Target, Salmolysin from Bacillota (possibly a single domain of it): MNLKEVIRSDKVNFTGFESSYFLLGLLSAFENRFQTMADSTMKEISWKQFFAIICINLCKTPPTVKELAEIMGSSHQNVKQILLKLEKKGFVSISVDEQDKRKQRIELTDYCQEFCEKNDEMSRALLKRMFAGVSEEQLQTTIQTIIQIEDNLKEIRNYE

Starting design, an 81-residue minibinder: SDDDEREMERFLRDSLREFNRLVREYDRDPSEDTKRAAKDFKRDFRDRFEDFRERGVPYSQTMLYYLRALAMLFLFYNFSP

Co-folded model of the target and the binder:
């Protein structure tokens, strides 16, 4: 039985079950599987490292570590660790901000640009295969659901 | 200011909508014209986004949703020179 048959099969019965707990398990497993697949496809860098590169690329001038962390939705310390690994691999250059020496500026290297150029068509093809058979309605419903859950998590944090 | 934040949010939302339209046009007709339109938009986006960054406009959660979606689209439609 292939994955599509399992997802659509009546063998997995969600009726009468707390769907929120089932969804949490699915999301946890999906995230792990996606991470593993993306890492093996790109080989040189991890998915999180690649996401950092693309966030830096949104910025015309080099962002600071603080700004990049905000865009990525990650802690300053976690982003710093990602950037150190990218620097060691020759993908970014980290320098001290001339006006505030407590800040660091992040530039993409020529090597990084070459890597991204070589990988973009393959990445698009993989994305199309990954979402094959998923309707726009399913995507929009899923997006709205995730956003509502995120808002609820924010409310819980504010209560505490 | 609140006006700056509303302006930036509208800019990011409109940018996401427009780039999505441009890459759909490229997918339908992969030509130099459709590719150039998308590349020109990416450059214009970076220029305008830089203006908001220089003004120090803070990021709302809604803006971050739009930015991350744009980042994903830019990743998958890199359009090398």
């Amino acid at each position: 039985m292939n994955l599509k048959e399992v997802i659509r099969s009546d063998k997995v019965n969600f009726t009468g079950f707390e769907s929120s707990y089932f969804l949490l398990g699915l999301l946890s497993a999906f995230e792990n599987r996606f991470q593993t697949m993306a890492d093996s496809t790109m080989k040189e860098i991890s998915w999180k490292q690649f996401f950092a590169i693309i966030c830096i690329n949104l910025c015309k001038t080099p962002p600071t570590v603080k700004e990049l962390a905000e865009i990525m939705g990650s802690s300053h310390q976690n982003v710093k660790q990602i950037l150190l690994k990218l620097e060691k691999k020759g993908f970014v250059s980290i320098s001290v901000d001339e006006q505030d020496k407590r800040k660091q500026r992040i530039e993409l290297t020529d090597y990084c640009q070459e890597f991204c150029e070589k990988n973009d068509e393959m990445s698009r093809a993989l994305l199309k295969r990954m979402f094959a058979g998923v309707s726009e309605e399913q995507l929009q419903t899923t997006i709205q659901t995730i956003i509502q859950i995120e808002d609820n998590l924010k409310e819980i944090r504010n209560y505490e | 200011s609140d006006d700056d934040e509303r302006e930036m949010e509208r800019f990011l939302r409109d940018s996401l909508r427009e780039f999505n339209r441009l890459v759909r046009e490229y997918d339908r007709d992969p030509s130099e014209d459709t590719k150039r339109a998308a590349k020109d938009f990416k450059r214009d986006f970076r220029d305008r986004f830089e203006d908001f960054r220089e003004r120090g406009v803070p990021y709302s959660q809604t803006m971050l949703y739009y930015l991350r979606a744009l980042a994903m689209l830019f990743l998958f439609y890199n359009f090398s020179p």

The site on the target has a largely hydrophobic centre formed by the helical residues Trp47, Phe50, Phe51, Ile54, Leu58 and Ile71. On one side lie a loop, Cys59 to Pro63, and the acidic Glu67. The site also takes in a helical stretch from Gln113 to Leu127 and a patch running from Ile147 to Lys154.

The binder's second helix meets the target's Asn57, Leu58 and the loop, while its third helix lies across the hydrophobic centre. Its C-terminal tail touches the target's Glu117, Asp120 and Arg124. All structures and outcomes here are computed predictions of the interface, and none is measured.

## Round 1: R53W and F79K

The complex between the target and the R53W/F79K variant is predicted to be far weaker than with the running best, here the starting design. No reliable pose emerges, so only the old contacts can be described.

The binder's Arg53, in the second helix, packs against the target's Cys59, hydrogen bonds to Thr61 and forms a salt bridge with Glu67. Tryptophan is bulky and uncharged, and cannot keep that bridge. Phe79, in the tail, bonds to the target's Asp120 through its backbone, which lysine could in principle also do. Position 53 is thus the likelier culprit, though it is not tested alone.

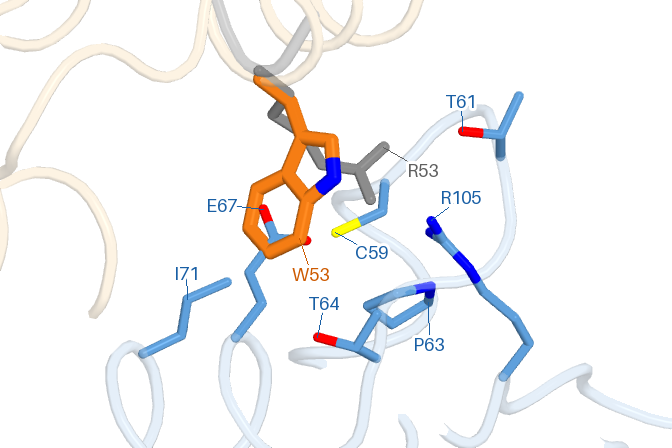
R53W laid onto the earlier pose, with the old side chain in gray, the new one in orange and target residues, including Cys59, Thr61 and Glu67, in blue. Dashes in these pictures mark polar contacts in a single prediction; the text counts only contacts that most of the models share.

## Round 2: E50Y and F79L

Put simply, E50Y with F79L is expected to make this binder stick to the target less tightly. The binder's Glu50, in the second helix, hydrogen bonds to both the backbone and side chain of the target's Thr61. Tyr50 still rests against Lys60 and Thr61 but loses those bonds, suggesting that a carboxylate suits this loop better than a ring. In the tail, Leu79 only grazes the target's Asp120 and the backbone bond is gone. Either loss could contribute, and neither substitution is kept.

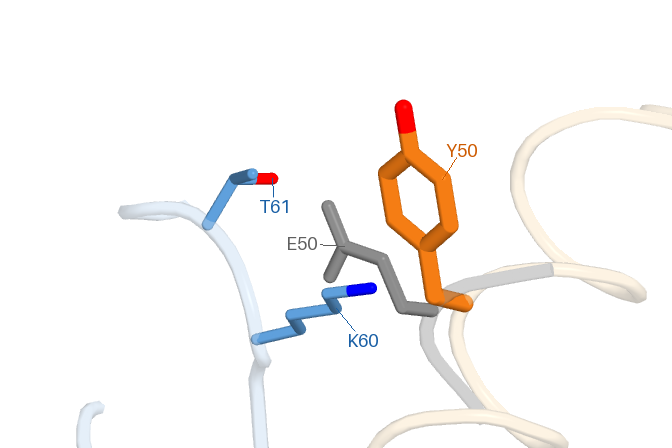
E50Y beside the target's Lys60 and Thr61.

## Round 3: E50D and N78E

With E50D and N78E, this binder is predicted to bind about as strongly as the running best. The shorter Asp50 keeps the hydrogen bonds to the target's Thr61 and adds one to the backbone of Lys60, while the binder's Arg53 loses its bond to the Thr61 side chain. In the tail, Glu78 packs against the target's Asp120 as Asn78 does and gains a backbone hydrogen bond, though it brings two acids close together. The gains and costs may cancel, and the starting design stays.

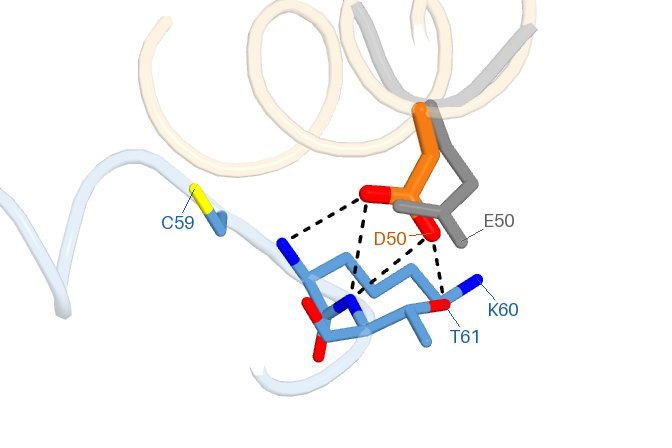
E50D with the target's Cys59, Lys60 and Thr61.

## Round 4: F49Q and E50D

The F49Q/E50D variant is modelled as binding far less tightly than the running best, and it cannot be placed on the target with confidence. The binder's Phe49, in the second helix, normally packs against the target's Leu58, and glutamine replaces that ring with a polar amide. Since E50D is tolerated in round 3, the loss of hydrophobic packing at position 49 is the more plausible cause.

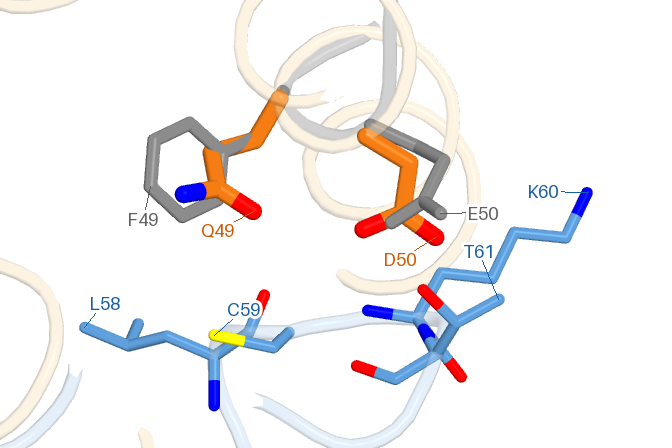
F49Q and E50D laid onto the earlier pose, near the target's Leu58, Cys59, Lys60 and Thr61.

## Round 5: A71N and L75F

A71N and L75F together make this binder stick less tightly in the prediction. Both sit in the third helix. Ala71 packs against the target's Leu58, whereas Asn71 lies against Ile54 and hydrogen bonds to its backbone. Phe75 keeps the contacts of Leu75 with the target's Phe50 and Ile54 but trades Trp47 for Cys116. The binder's Met72 also loses touch with the target's Phe51.

A polar amide and a larger ring may disturb the fit over the hydrophobic centre by more than the new bond repays. The pair is dropped.

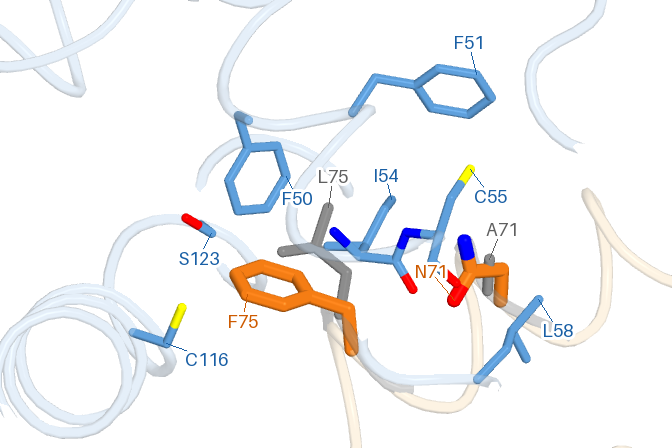
A71N and L75F among the target's Phe50, Phe51, Ile54, Leu58 and Cys116.

## Round 6: R53E and F74H

Carrying R53E and F74H, this binder is computed to bind far more weakly than the running best, with no trustworthy pose. Glu53 would put a negative charge where arginine pairs with the target's Glu67, probably turning attraction into repulsion. In the third helix, His74 would offer the target's Leu58 a smaller, more polar ring than Phe74 does. Either could be damaging.

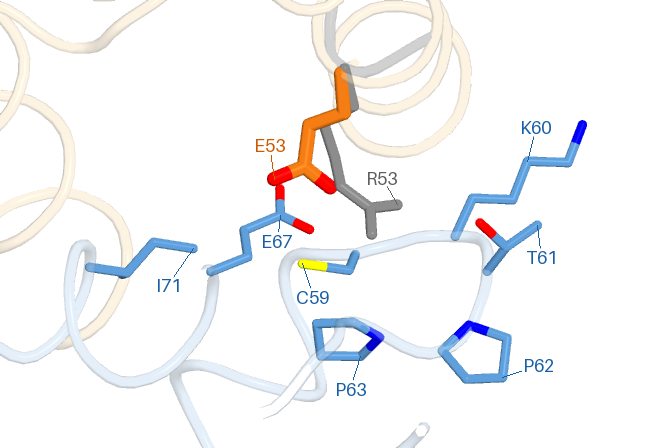
R53E laid onto the earlier pose, near the target's Cys59, Thr61 and Glu67.

## Round 7: R53Y and F79N

The complex with the R53Y/F79N variant is predicted to be much weaker than with the running best, and its geometry is again uncertain. Tyrosine can donate a hydrogen bond but has no positive charge for the target's Glu67. The fate of the backbone bond from binder position 79 to the target's Asp120 is unknown. The result echoes round 1, but both rounds change the same two positions, so they do not separate the effects.

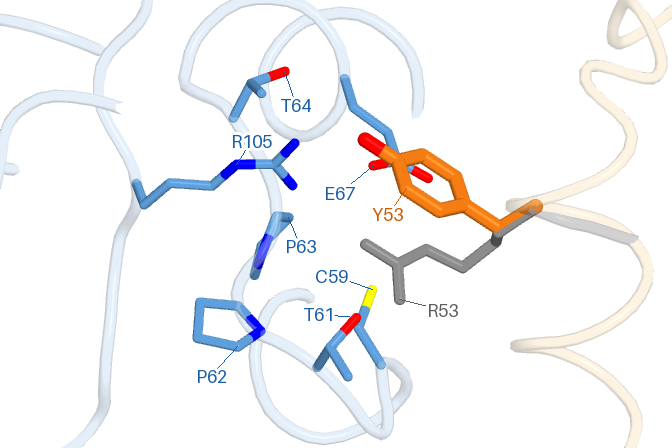
R53Y laid onto the earlier pose, with the target's Cys59, Thr61, Glu67 and Arg105.

## Round 8: E50D and M72F

Put simply, E50D with M72F is predicted to make this binder stick more tightly. In the third helix, Met72 packs against the target's Trp47 and Phe51, and Phe72 keeps both while also reaching Ile54. A rigid aromatic ring plausibly fills this hydrophobic surface better than a flexible methionine.

Asp50 preserves the bonds to the target's Thr61. The binder's Arg46 gains packing against Leu58, and Arg53 again gives up its bond to the Thr61 side chain. The even result in round 3 hints that M72F supplies the gain, but no variant isolates it. Both substitutions enter the running best.

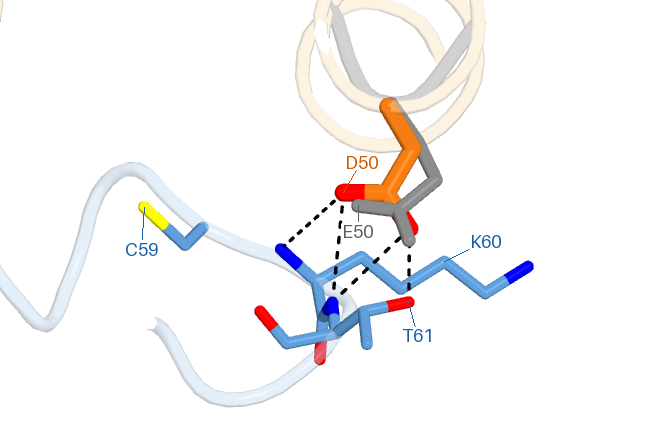
E50D next to the target's Cys59, Lys60 and Thr61.

## Round 9: Q61R and L75Y

With Q61R and L75Y, this binder is expected to bind more strongly than the running best. Gln61, in the third helix, has no lasting contact with the target. The longer, positive Arg61 forms salt bridges with the target's Glu150 and Asp151, although it also approaches the like-charged Lys154.

Tyr75 retains the packing that Leu75 now has against the target's Phe50, Ile54 and Cys116, and extends to Asp120 and Ser123. It also hydrogen bonds to Ser123 and the backbone of Asn119. Tyrosine seems suited to this border between hydrophobic and polar surface, where the phenylalanine of round 5 has no hydroxyl to offer. Either substitution could account for the gain, and both are carried forward.

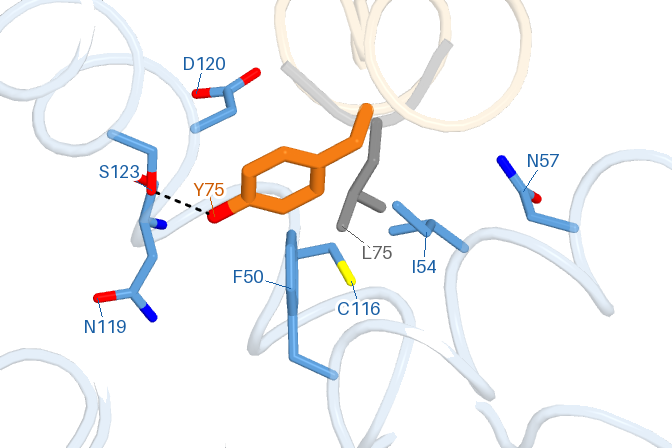
L75Y among the target's Phe50, Ile54, Cys116, Asn119, Asp120 and Ser123.

## Round 10: R53M and Y65W

The R53M/Y65W variant is predicted to bind far less tightly than the running best. Met53 still packs against the target's Cys59 and Glu67, but the salt bridge and the bond to the Thr61 backbone disappear. The binder's Tyr59 also loses its hold on Glu67, and Asp50 no longer packs against Thr61.

In the third helix, Trp65 stays on the target's Ile147 but lacks the hydrogen bond that Tyr65 makes to Glu150. New contacts from the binder's Phe49 to Ile71 and from Arg68 to the target's Met72 backbone apparently do not compensate.

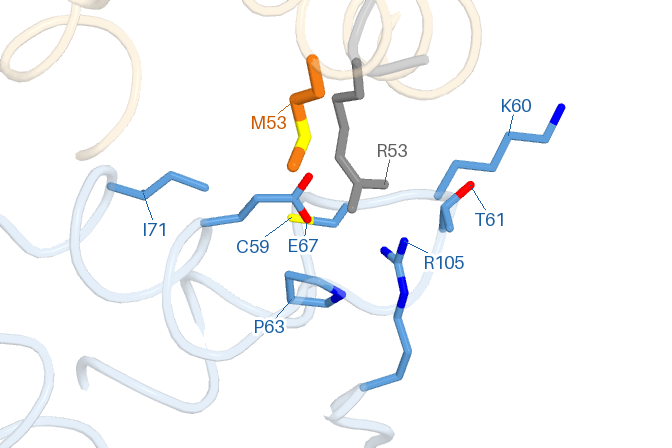
R53M near the target's Cys59, Thr61 and Glu67.

## Round 11: D47E and A71R

D47E with A71R is expected to make this binder stick far less tightly, and the prediction settles on no dependable pose. Asp47, in the second helix, forms a salt bridge with the target's Lys60, and glutamate at least retains the charge for it. Ala71 now sits against the target's Ile54 and Leu58, where a long, charged arginine probably cannot fit. That reading agrees with round 5, though neither round changes position 71 alone.

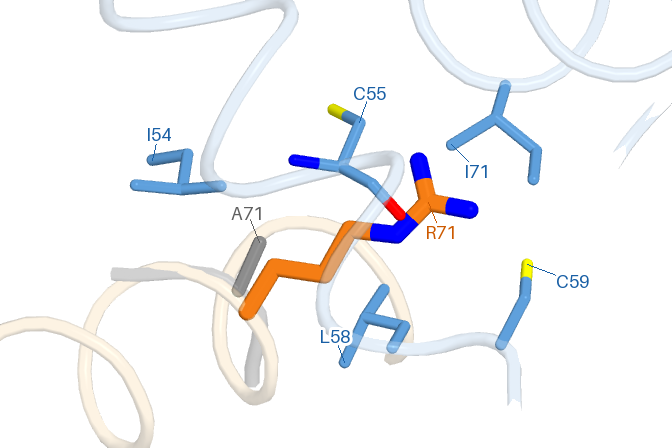
A71R laid onto the earlier pose, by the target's Ile54, Cys55 and Leu58.

## Round 12: R46K and F49Y

Given R46K and F49Y, this binder is modelled as binding about as strongly as the running best. In the second helix, Lys46 keeps the hydrogen bonds of Arg46 to the target's Asn57 and its packing against Leu58, losing only the contact with Lys60. Tyr49 lies on Leu58 just as Phe49 does. Unlike the glutamine of round 4, it preserves the ring, which may be what matters. The running best is unchanged.

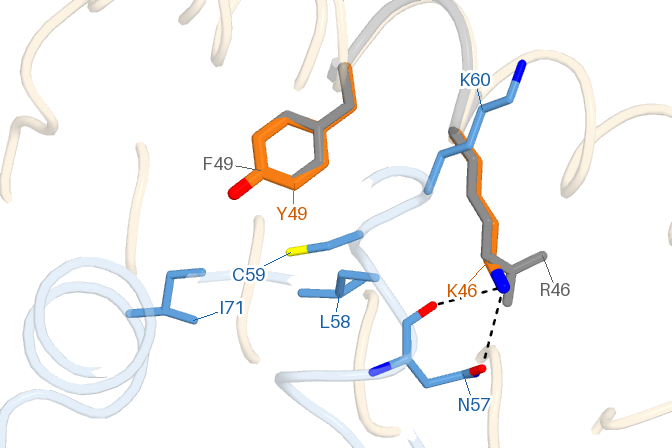
R46K and F49Y near the target's Asn57, Leu58 and Lys60.

## Round 13: F45Y and R53M

The complex with the F45Y/R53M variant is computed to be far weaker than with the running best. In the second helix, Tyr45 packs against the target's Leu58, which Phe45 only brushes, and the binder's Phe49 gains Cys59. Met53, however, repeats the losses of round 10: the Glu67 salt bridge, the Thr61 backbone bond, and the neighbouring contacts of the binder's Asp50 and Tyr59. The same pattern with a different partner substitution points to R53M, and suggests that arginine helps hold its neighbours in place.

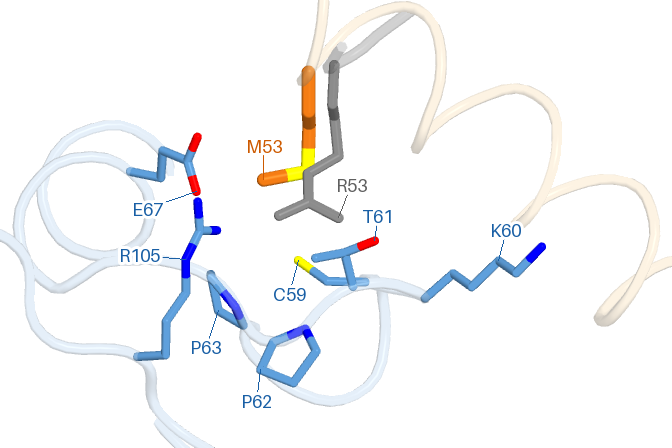
R53M with the target's Cys59, Thr61, Glu67 and Arg105.

## Round 14: L67M and Y77F

Put simply, L67M and Y77F leave this binder predicted to stick much as before. Leu67, in the third helix, packs against the target's Leu58, while Met67 only skims Leu58 and Ile71. In the tail, Phe77 rests on the target's Arg124 as Tyr77 does, so the hydroxyl appears dispensable. Elsewhere the binder's Phe45 and Phe49 gain packing while Tyr59 and Asn78 lose some, perhaps evening out. Neither substitution is kept.

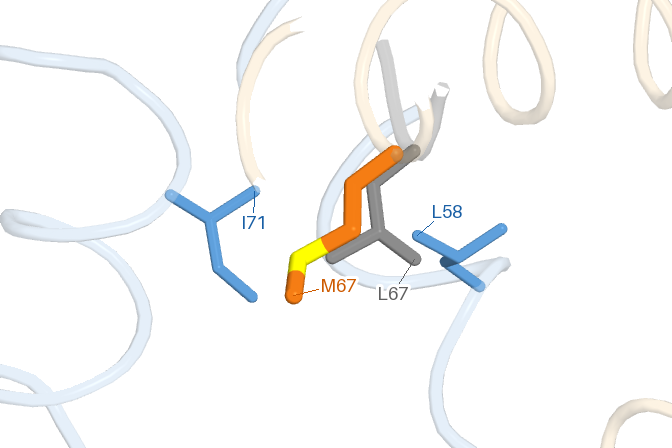
L67M beside the target's Leu58 and Ile71.

## Round 15: R53I and Y59W

With R53I and Y59W, this binder is predicted to bind far more weakly than the running best. The short, branched Ile53 hardly reaches the target's Glu67 and makes none of arginine's polar contacts. In the binder's loop before the third helix, Tyr59 hydrogen bonds to Glu67 and packs against Glu67, Glu70 and Ile71, but Trp59 keeps only Ile71. Asp50 also loses its packing against Thr61. Leaving Glu67 without either polar partner is a likely reason for the drop.

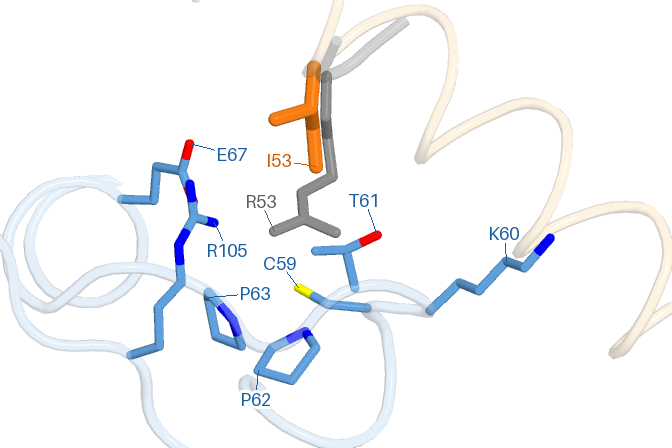
R53I near the target's Cys59, Thr61 and Glu67.

## The best design and what the target favors

The best design overall is the round 9 variant, carrying E50D, Q61R, M72F and L75Y. It is predicted to bind far more tightly than the start, with a confidently modelled interface.

Final design: SDDDEREMERFLRDSLREFNRLVREYDRDPSEDTKRAAKDFKRDFRDRFDDFRERGVPYSRTMLYYLRALAFLFYFYNFSP

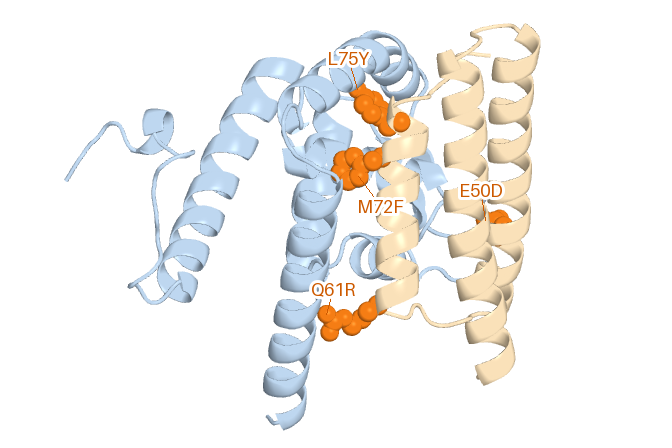
The whole final complex, with the target in pale blue, the binder in pale orange and the side chains that differ from the start as orange spheres.

At the target's loop and Glu67, the predictions favor arginine at binder position 53, supported by an acid at 50 and tyrosine at 59. Every variant lacking Arg53 is predicted to bind far more weakly, whether the replacement is aromatic, aliphatic or acidic.

Over the hydrophobic centre, they favor phenylalanine at 72, a small alanine at 71 and aromatic rings at 49 and 74 against the target's Leu58. Around the edges, they favor tyrosine at 75 to reach Asn119 and Ser123, and arginine at 61 with tyrosine at 65 for the acidic patch at Glu150 and Asp151. Conservative changes at 46, 49, 67 and 77 appear tolerated.

Because the substitutions come in pairs, these preferences are inferences. The main things to avoid are removing the positive charge beside the target's Glu67, giving up hydrogen bonds to Thr61, and placing polar or charged side chains against Ile54 and Leu58.